# Reading a nanobody's grip on a GIY-YIG domain

The surface we are looking at is a sheet edge with a greasy middle. Strands offer leucine, isoleucine and aromatic side chains, a short loop carries lysine, and acidic residues and a helix lie around the rim. It belongs to a GIY-YIG domain-containing protein from Bacteroidota, and the binder covering it is a nanobody. Structures and outcomes alike are computed, not measured: a model builds each interface, and the predicted effect on binding comes from scoring it. Whether any of these designs really binds is unknown.

Target sequence: MFDELEKYKENGHFFFQKGDNLKNVSKNVPDKPGVYYFLRLRKGKIDLVYIGKSGTMMQNGLFRNQLLKNRLNNKQGGMKRQFFLDLKLADEEIDAVDIYWFVTHNEQHHDLPAFVEGILLQRYFEMYGELPEWNSGF

Starting nanobody: QVQLQESGGGLVQAGGSLRLSCAGSGRLERAQLLAWFRQAPGKEREFVSSIMNFGSGEVYRDSVKGRFTIARDNAANAVYLQMNSLKPEDTAVYYCAAFDLRSMQDYWGQGTQVTVSS

This is the structural model for those sequences.
């Protein structure tokens, strides 16, 4: 389903657990254009709950707005992502969130983050008839 | 598609060691996440440790940090959990789990019993 991500060799992940500082655990994420997704680990279940992107290409071919590192540390659900994750971990009794990131636009690839995110969301929708639980819309 | 089978559980005295193994019938190296969970009698299943297919990062529940070590062996298509300095509170059924991004499914073994006597 997400085989499209296998070509992006500049990638990584980090975990967010209770008491973690998001800026610290995400410190090695490059500030480059790309996509990311969240796995939720709770109560004997692992599932994908969020798909996101970072980097908006302007008409002049340059990226504006936050890239992966800064975007992962910005907002979700109308609040700072640190607080959003803290609340989700507490409310849903989540053991950890595993966050995967992929650079889609670099020397090897020139794929726009919005296009790649759209493919991922489309694939998810084809399988489940809905968007991931923490996505509010597309 | 992955099927998982745990082994290596048993009865051990406090302070002892056990090594759990999780063998897969599919390609474990294609899973994004490989993890160990455990469930004690009357309690909910809880996270113990995890490791990803590539990159870095083993993660441990706070109560097992420094005592447990997770490792994977792609050539053997297996994941291991080395458990040292075992305590009675570690008594549980231990489950191996994998998440496969291609199928969007988590996969679970049947569990292996670990009993730590005081």
């Amino acid at each position: 389903m997400f085989d499209e991500l296998e070509k992006y060799k500049e990638n990584g992940h980090f975990f967010f657990q209770k008491g973690d500082n998001l800026k610290n655990v995400s410190k090695n994420v490059p500030d480059k254009p790309g996509v990311y997704y969240f796995l939720r680990l709770r109560k004997g279940k692992i599932d994908l709950v969020y798909i996101g992107k970072s980097g908006t290409m302007m008409q002049n071919g340059l990226f504006r707005n936050q890239l992966l590192k800064n975007r992962l540390n910005n907002k979700q659900g109308g609040m700072k992502r640190q607080f959003f994750l803290d609340l989700k971990l507490a409310d849903e009794e989540i053991d950890a969130v595993d966050i995967y990131w992929f650079v889609t636009h670099n020397e090897q690839h020139h794929d726009l983050p919005a296009f790649v995110e759209g493919i991922l969301l489309q694939r998810y929708f084809e399988m489940y008839g809905e968007l991931p639980e923490w996505n509010s819309g597309f | 598609q992955v099927q998982l089978q745990e082994s290596g559980g048993g009865l051990v005295q406090a302070g002892g060691s056990l090594r759990l193994s999780c063998a897969g019938s599919g390609r474990l190296e294609r899973a994004q996440l490989l993890a160990w969970f455990r469930q004690a009698p009357g309690k909910e299943r809880e996270f113990v440790s995890s490791i990803m297919n590539f990159g870095s990062g083993e993660v441990y529940r706070d109560s097992v940090k420094g005592r447990f070590t997770i490792a994977r062996d792609n050539a053997a298509n297996a994941v291991y959990l080395q458990m040292n300095s075992l305590k009675p509170e570690d008594t549980a059924v231990y489950y191996c789990a994998a998440f496969d991004l291609r199928s969007m499914q988590d996969y679970w073994g049947q569990g292996t019993q670990v009993t730590v006597s005081s």

Numbering runs sequentially along each chain, so it does not follow antibody schemes. In the starting model, the binder's Leu33 and Phe99 lie over the target's strands, near Leu39, Leu41 and Ile46. Its Met104 reaches the helix residues Tyr124, Met127 and Tyr128, and its Met52 sits by His13. Each step below changes the reference, meaning the best design so far.

## The end of CDR3, beside Ile46

We begin with one change, Asp106→Asn. Asp106 sits late in CDR3, where its side chain hydrogen-bonds to the backbone of the target's Ile46 and packs against that residue. The change is predicted to bind better, and becomes the reference. Asn106 keeps both contacts, so they don't explain the gain. Losing a negative charge at a buried edge may help, but that is an inference. Nearby, the binder's Met52 now packs on Phe14 and Phe15 as well as His13, and lets go of Tyr100.

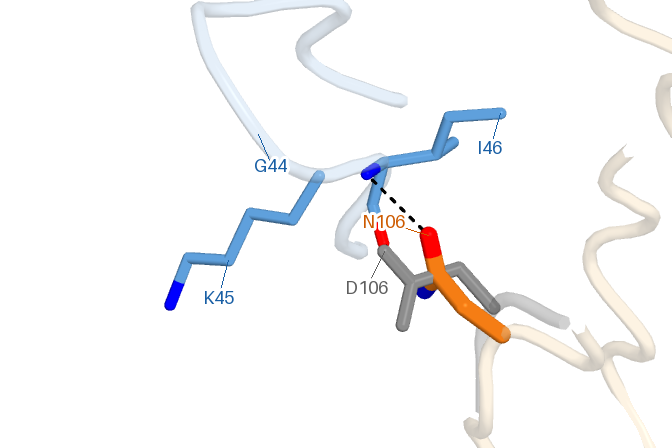
Asp106→Asn in close-up, with the old side chain in gray, the new one in orange and the target's Gly44, Lys45 and Ile46 in blue. In every panel, a dashed line is a polar contact in that particular model; the text goes by what most predictions agree on, which may be fewer bonds.

## CDR1 and CDR3 over the strands

The next step is Leu33→Lys, in CDR1. Leu33 packs on the target's Phe15, Leu41 and Ile46, all greasy. Lysine is predicted to bind far worse, so the reference stays. The model no longer settles on one interface, which leaves no new contacts to read. The likely reason is charge: lysine's is costly to bury among oily side chains.

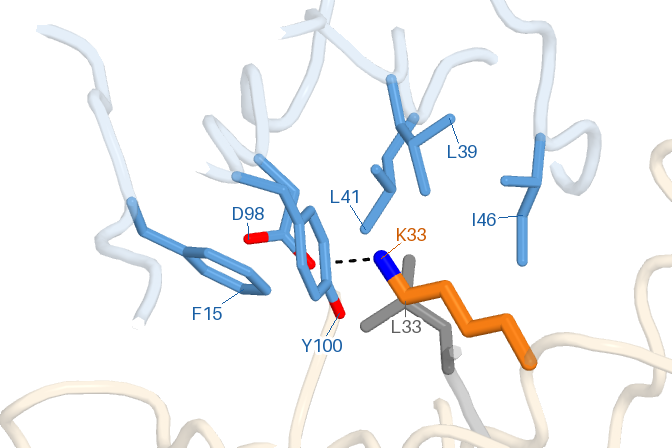
Leu33→Lys in close-up, with the target's Phe15, Leu39, Leu41, Ile46, Asp98 and Tyr100.

Now a pair: Gly57→Ala in CDR2 and Phe99→Gly in CDR3. Gly57 only grazes the target's Phe15, while Phe99 lays its ring on Leu39, Ile46 and Asp47. Together they are computed to be highly unfavorable, and are not kept. The placement becomes uncertain again. Glycine has no side chain to replace the ring, which probably hurts, though the pair can't show how much Ala57 contributes.

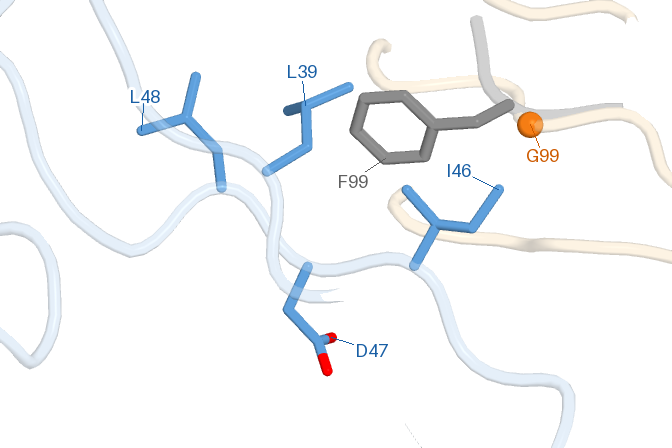
Phe99→Gly in close-up, with the target's Leu39, Ile46, Asp47 and Leu48.

The following step returns to both loops, with Leu33→Ile and Gly57→Thr. Leu33 still covers Phe15, Leu41 and Ile46, and Gly57 still skims Phe15. This pair is predicted to diminish binding severely, and the reference holds. No dependable interface comes out of the model. Isoleucine is as greasy as leucine, so polarity can't be the fault at 33; shape there, or added bulk at 57, may be.

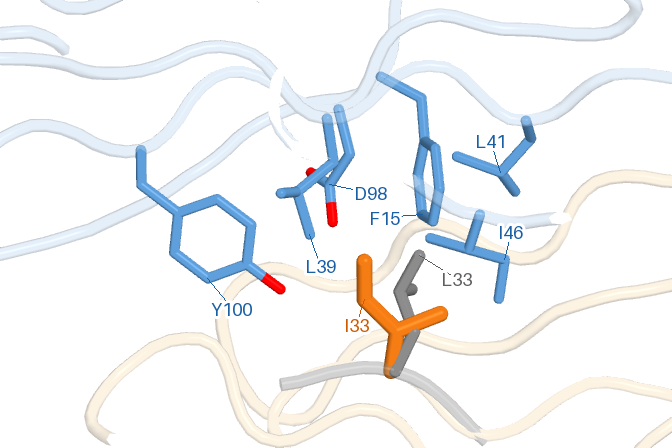
Leu33→Ile in close-up, the variant laid onto the earlier design's pose, with the target's Phe15, Leu39, Leu41, Ile46, Asp98 and Tyr100.

Next come Ser50→Asp in CDR2 and Leu101→Tyr in CDR3. Ser50 lightly touches the target's Phe15 and Leu41; Leu101 packs on Phe2 and Tyr37. Binding is predicted to be far worse, so neither change is carried forward. With the modelled position lost, the two can't be separated. A negative charge facing Phe15 and Leu41 is a plausible culprit.

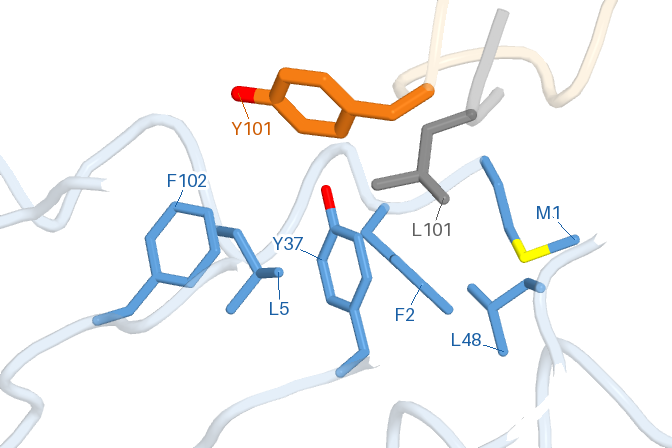
Leu101→Tyr in close-up, with the target's Met1, Phe2, Leu5, Tyr37, Leu48 and Phe102.

Here Leu33→Lys appears again, now with Val59→Leu in CDR2. Val59 packs on the target's Phe15 and Gln17, while Leu33 keeps its greasy strand contacts. The combination is computed to be strongly unfavorable, and the reference is unchanged. Once more the model finds no stable arrangement. Lysine at 33 was already enough to do this alone, so the step says little about leucine at 59.

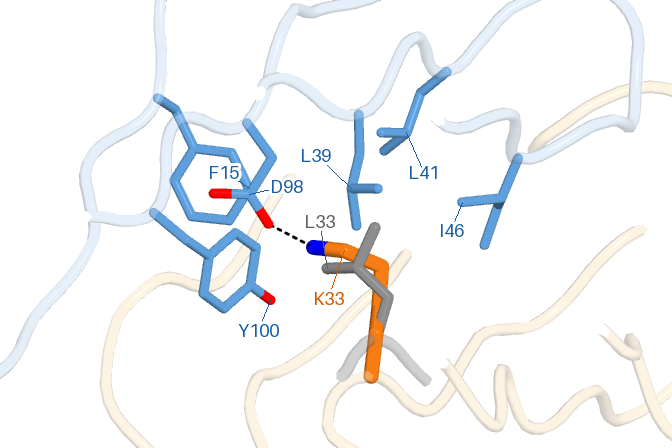
Leu33→Lys in close-up, with the target's Phe15, Leu39, Leu41, Ile46, Asp98 and Tyr100.

Two central residues then change at once: Leu33→His and Phe99→Asn. Leu33 covers Phe15, Leu41 and Ile46; Phe99 covers Leu39, Ile46 and Asp47. The prediction is a large loss of binding, and the reference remains. No trustworthy contacts survive to compare. Both new side chains are more polar than the old ones, which probably suits this oily patch poorly, though neither is tested alone.

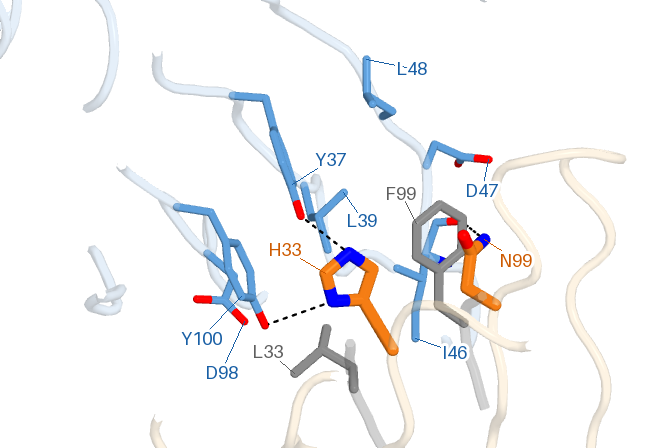
Leu33→His and Phe99→Asn in close-up, with the target's Tyr37, Leu39, Ile46, Asp47, Leu48, Asp98 and Tyr100.

## The rim around CDR1 and CDR2

We move outward with Arg30→Asn in CDR1 and Met52→Ser in CDR2. In the reference, Arg30 forms a salt bridge with the target's Glu6, and Met52 packs on His13, Phe14 and Phe15. The pair is predicted to bind worse, plainly but not drastically, and is dropped. This time the interface is still readable: Asn30 has no steady contact, and Ser52 keeps only His13. Losing a charge pair and a greasy side chain fits the result, without dividing the blame.

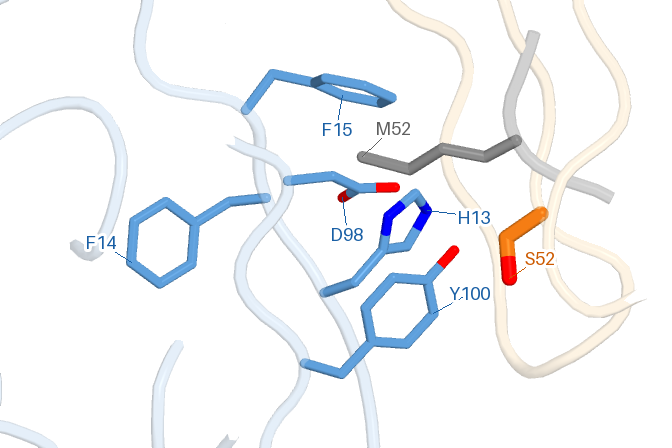
Met52→Ser in close-up, with the target's His13, Phe14, Phe15, Asp98 and Tyr100.

Gly57→Ser now stands alone. Gly57 has just a slight touch on the target's Phe15, so what would one small hydroxyl do? It is predicted to diminish binding greatly, and the reference stays put. The modelled interface falls apart. So light a contact doesn't explain so large an effect; perhaps there is simply no room for a side chain here.

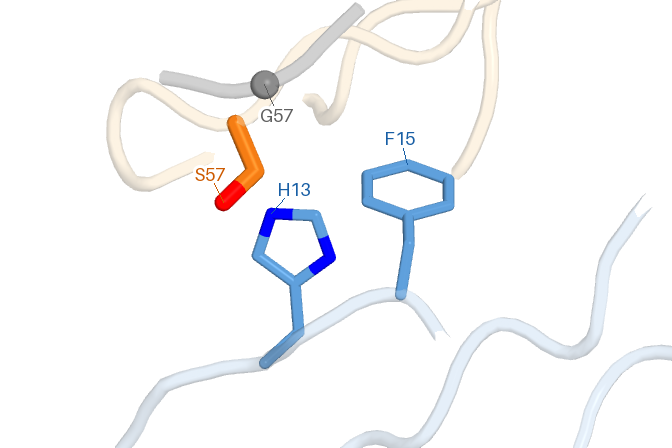
Gly57→Ser in close-up, with the target's His13 and Phe15.

## CDR3, from the strands to the helix

Back in CDR3, the changes are Phe99→Ile and Leu101→Asn. Phe99 packs on the target's Leu39, Ile46 and Asp47, and Leu101 on Phe2 and Tyr37. They are computed to be very unfavorable together, and are left behind. The binder's position is again unresolved. Isoleucine stays greasy but lacks the ring, and asparagine is polar where leucine was not; either could matter.

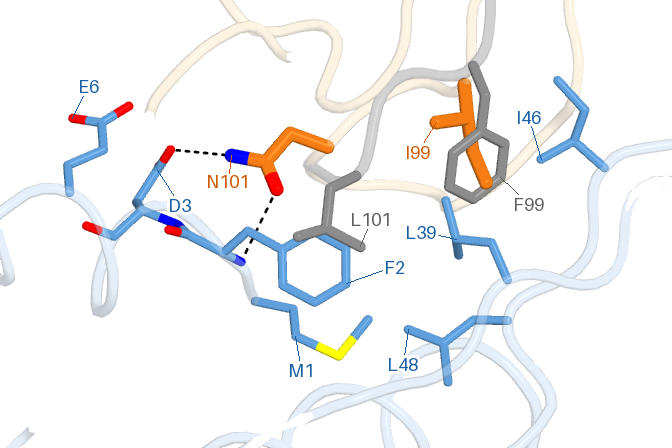
Leu101→Asn and Phe99→Ile in close-up, with the target's Met1, Phe2, Asp3, Glu6, Leu39, Ile46 and Leu48.

The next pair is Asn53→Thr in CDR2 and Met104→Leu in CDR3. Asn53 has no steady contact. Met104 packs on the target's Phe2, Leu48, Tyr124, Met127 and Tyr128, with a backbone hydrogen bond to Tyr128. The pair is predicted to boost binding, and becomes the reference. Leu104 keeps all of that except Phe2, and Thr53 still touches nothing steadily. Elsewhere, the binder's Phe54 now packs on His13 and Tyr100, and Phe47 gains a backbone hydrogen bond with Lys43. Leucine preserves the greasy character at 104, but the gain belongs to the pair.

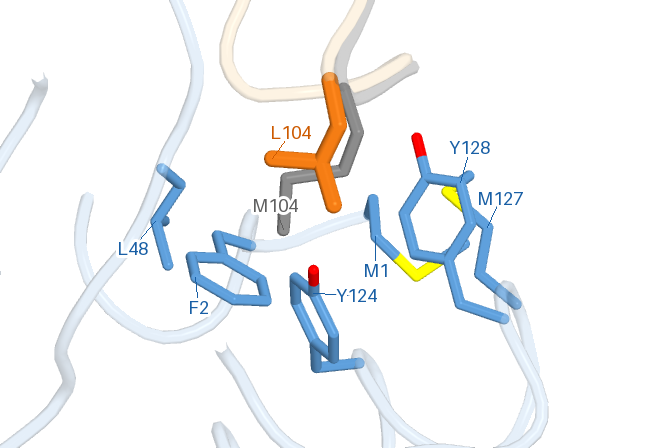
Met104→Leu in close-up, with the target's Met1, Phe2, Leu48, Tyr124, Met127 and Tyr128.

## CDR1 and the tip of CDR3

Leu33→Lys returns with a new partner, Ser103→Thr in CDR3. Leu33 now packs on the target's Phe15, Leu39, Leu41, Ile46 and Asp98; Ser103 brushes Met127 and Tyr128. Binding is predicted to be far worse, and the reference is kept. The model can't place this variant reliably either. That matches lysine's earlier result alone, so threonine at 103 remains unjudged.

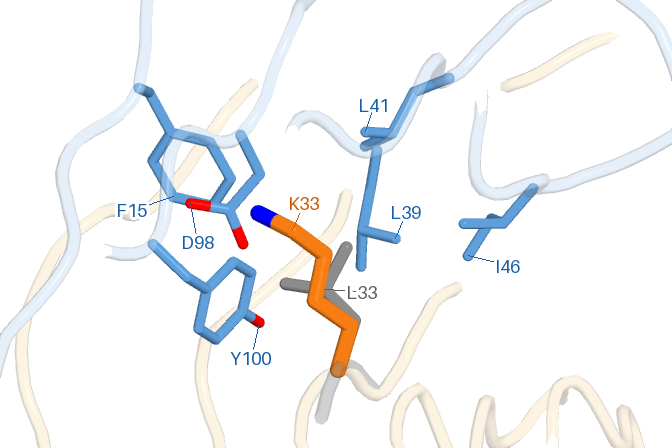
Leu33→Lys in close-up, the variant laid onto the earlier design's pose, with the target's Phe15, Leu39, Leu41, Ile46, Asp98 and Tyr100.

Ser103→Thr is tried again, beside Gln32→Tyr in CDR1. Gln32 packs on the target's Tyr100 and makes a backbone hydrogen bond to it, while Ser103 has its light touch on Met127 and Tyr128. This pair is predicted to bind far better, and is the new reference. Yet Tyr32 has no steady contact, and Thr103 touches just what serine did. Ser50 now packs on Phe15 and Phe47 on Arg42, while Phe37 and Arg45 lose packing on the lysine loop. These shifts don't clearly explain so large a gain, and the pair can't be split.

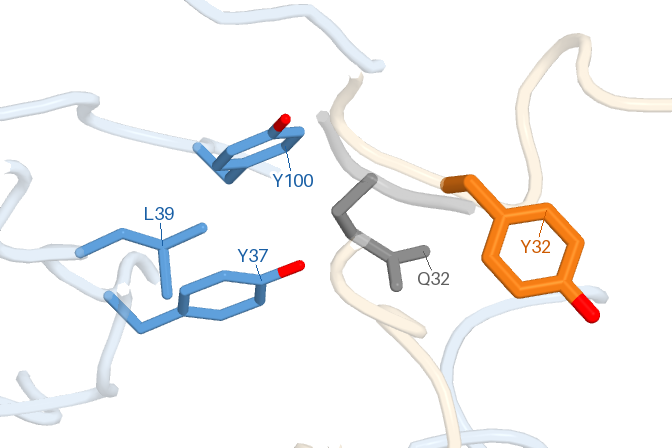
Gln32→Tyr in close-up, with the target's Tyr37, Leu39 and Tyr100.

## CDR2 beside His13, and the helix end of CDR3

In CDR2, the changes are Thr53→Gln and Phe54→His. In the current reference, Thr53 makes a backbone hydrogen bond to the target's His13, and Phe54 packs on Asn11, Gly12 and His13. The pair is computed to be highly unfavorable, so the reference stands. No settled interface remains. Histidine is smaller and more polar than phenylalanine, which may weaken that packing, but glutamine's share is unknown.

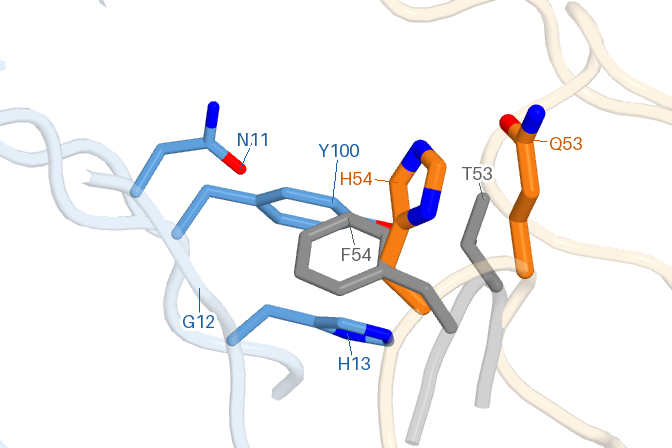
Phe54→His and Thr53→Gln in close-up, the variant laid onto the earlier design's pose, with the target's Asn11, Gly12, His13 and Tyr100.

The next step pairs Val59→Ala in CDR2 with Leu104→Arg in CDR3. Val59 packs on the target's Phe15, Gln17 and Ala96; Leu104 packs on Met1, Phe2, Leu48, Tyr124 and Met127. Predicted binding drops sharply, and the changes are not adopted. The modelled contacts dissolve. Arginine puts a charge among greasy neighbors, a likely problem, while alanine gives up some bulk at 59.

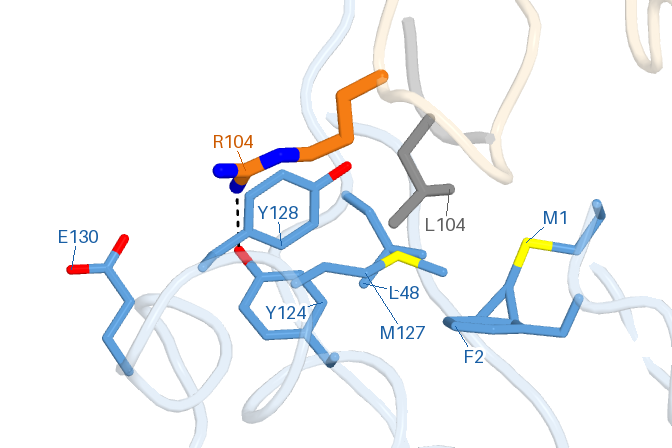
Leu104→Arg in close-up, with the target's Met1, Phe2, Leu48, Tyr124, Met127, Tyr128 and Glu130.

The last reference is therefore the overall best. It carries Tyr32, Thr53, Thr103, Leu104 and Asn106, and is predicted to bind far better than the start.

Final nanobody: QVQLQESGGGLVQAGGSLRLSCAGSGRLERAYLLAWFRQAPGKEREFVSSIMTFGSGEVYRDSVKGRFTIARDNAANAVYLQMNSLKPEDTAVYYCAAFDLRTLQNYWGQGTQVTVSS

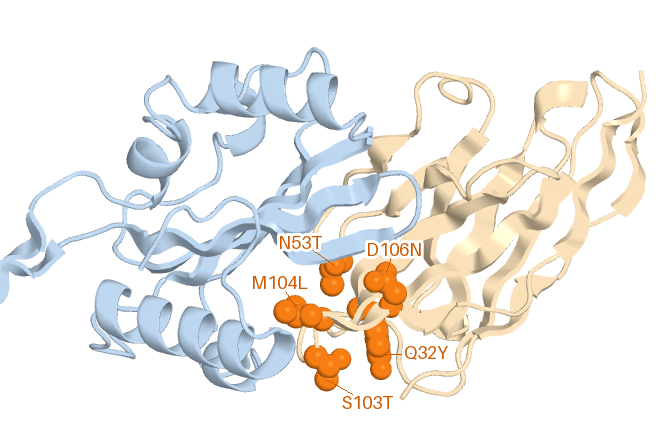
The whole final complex, with the target in pale blue, the binder in pale orange, and the side chains that differ from the start as orange spheres.

## What this target wants from a binder

The predictions favor a greasy center. Leucine at binder position 33 meets the target's Phe15, Ile46 and their neighbors, and lysine there fails even alone; isoleucine and histidine failed only in company. Position 99 seems to want an aromatic ring over Leu39 and Ile46, since glycine, asparagine and isoleucine all did badly, though always in pairs. Position 104 favors a greasy side chain toward Leu48 and the helix: leucine came with a gain, arginine with a large loss, each with a partner.

Around that center, the predictions favor keeping glycine at 57, where serine alone is very costly. They also favor leaving Leu101, Val59 and Phe54 in place, with less certainty, because their replacements were never isolated. Arg30 and Met52 look useful at the rim, on the same shared evidence. Asparagine at 106 is the one gain a single change isolates: it keeps the bond to Ile46's backbone without a charge. Tyrosine at 32 with threonine at 103 is favored as a pair, for reasons the contacts leave open. Above all, avoid placing charge against the oily strands.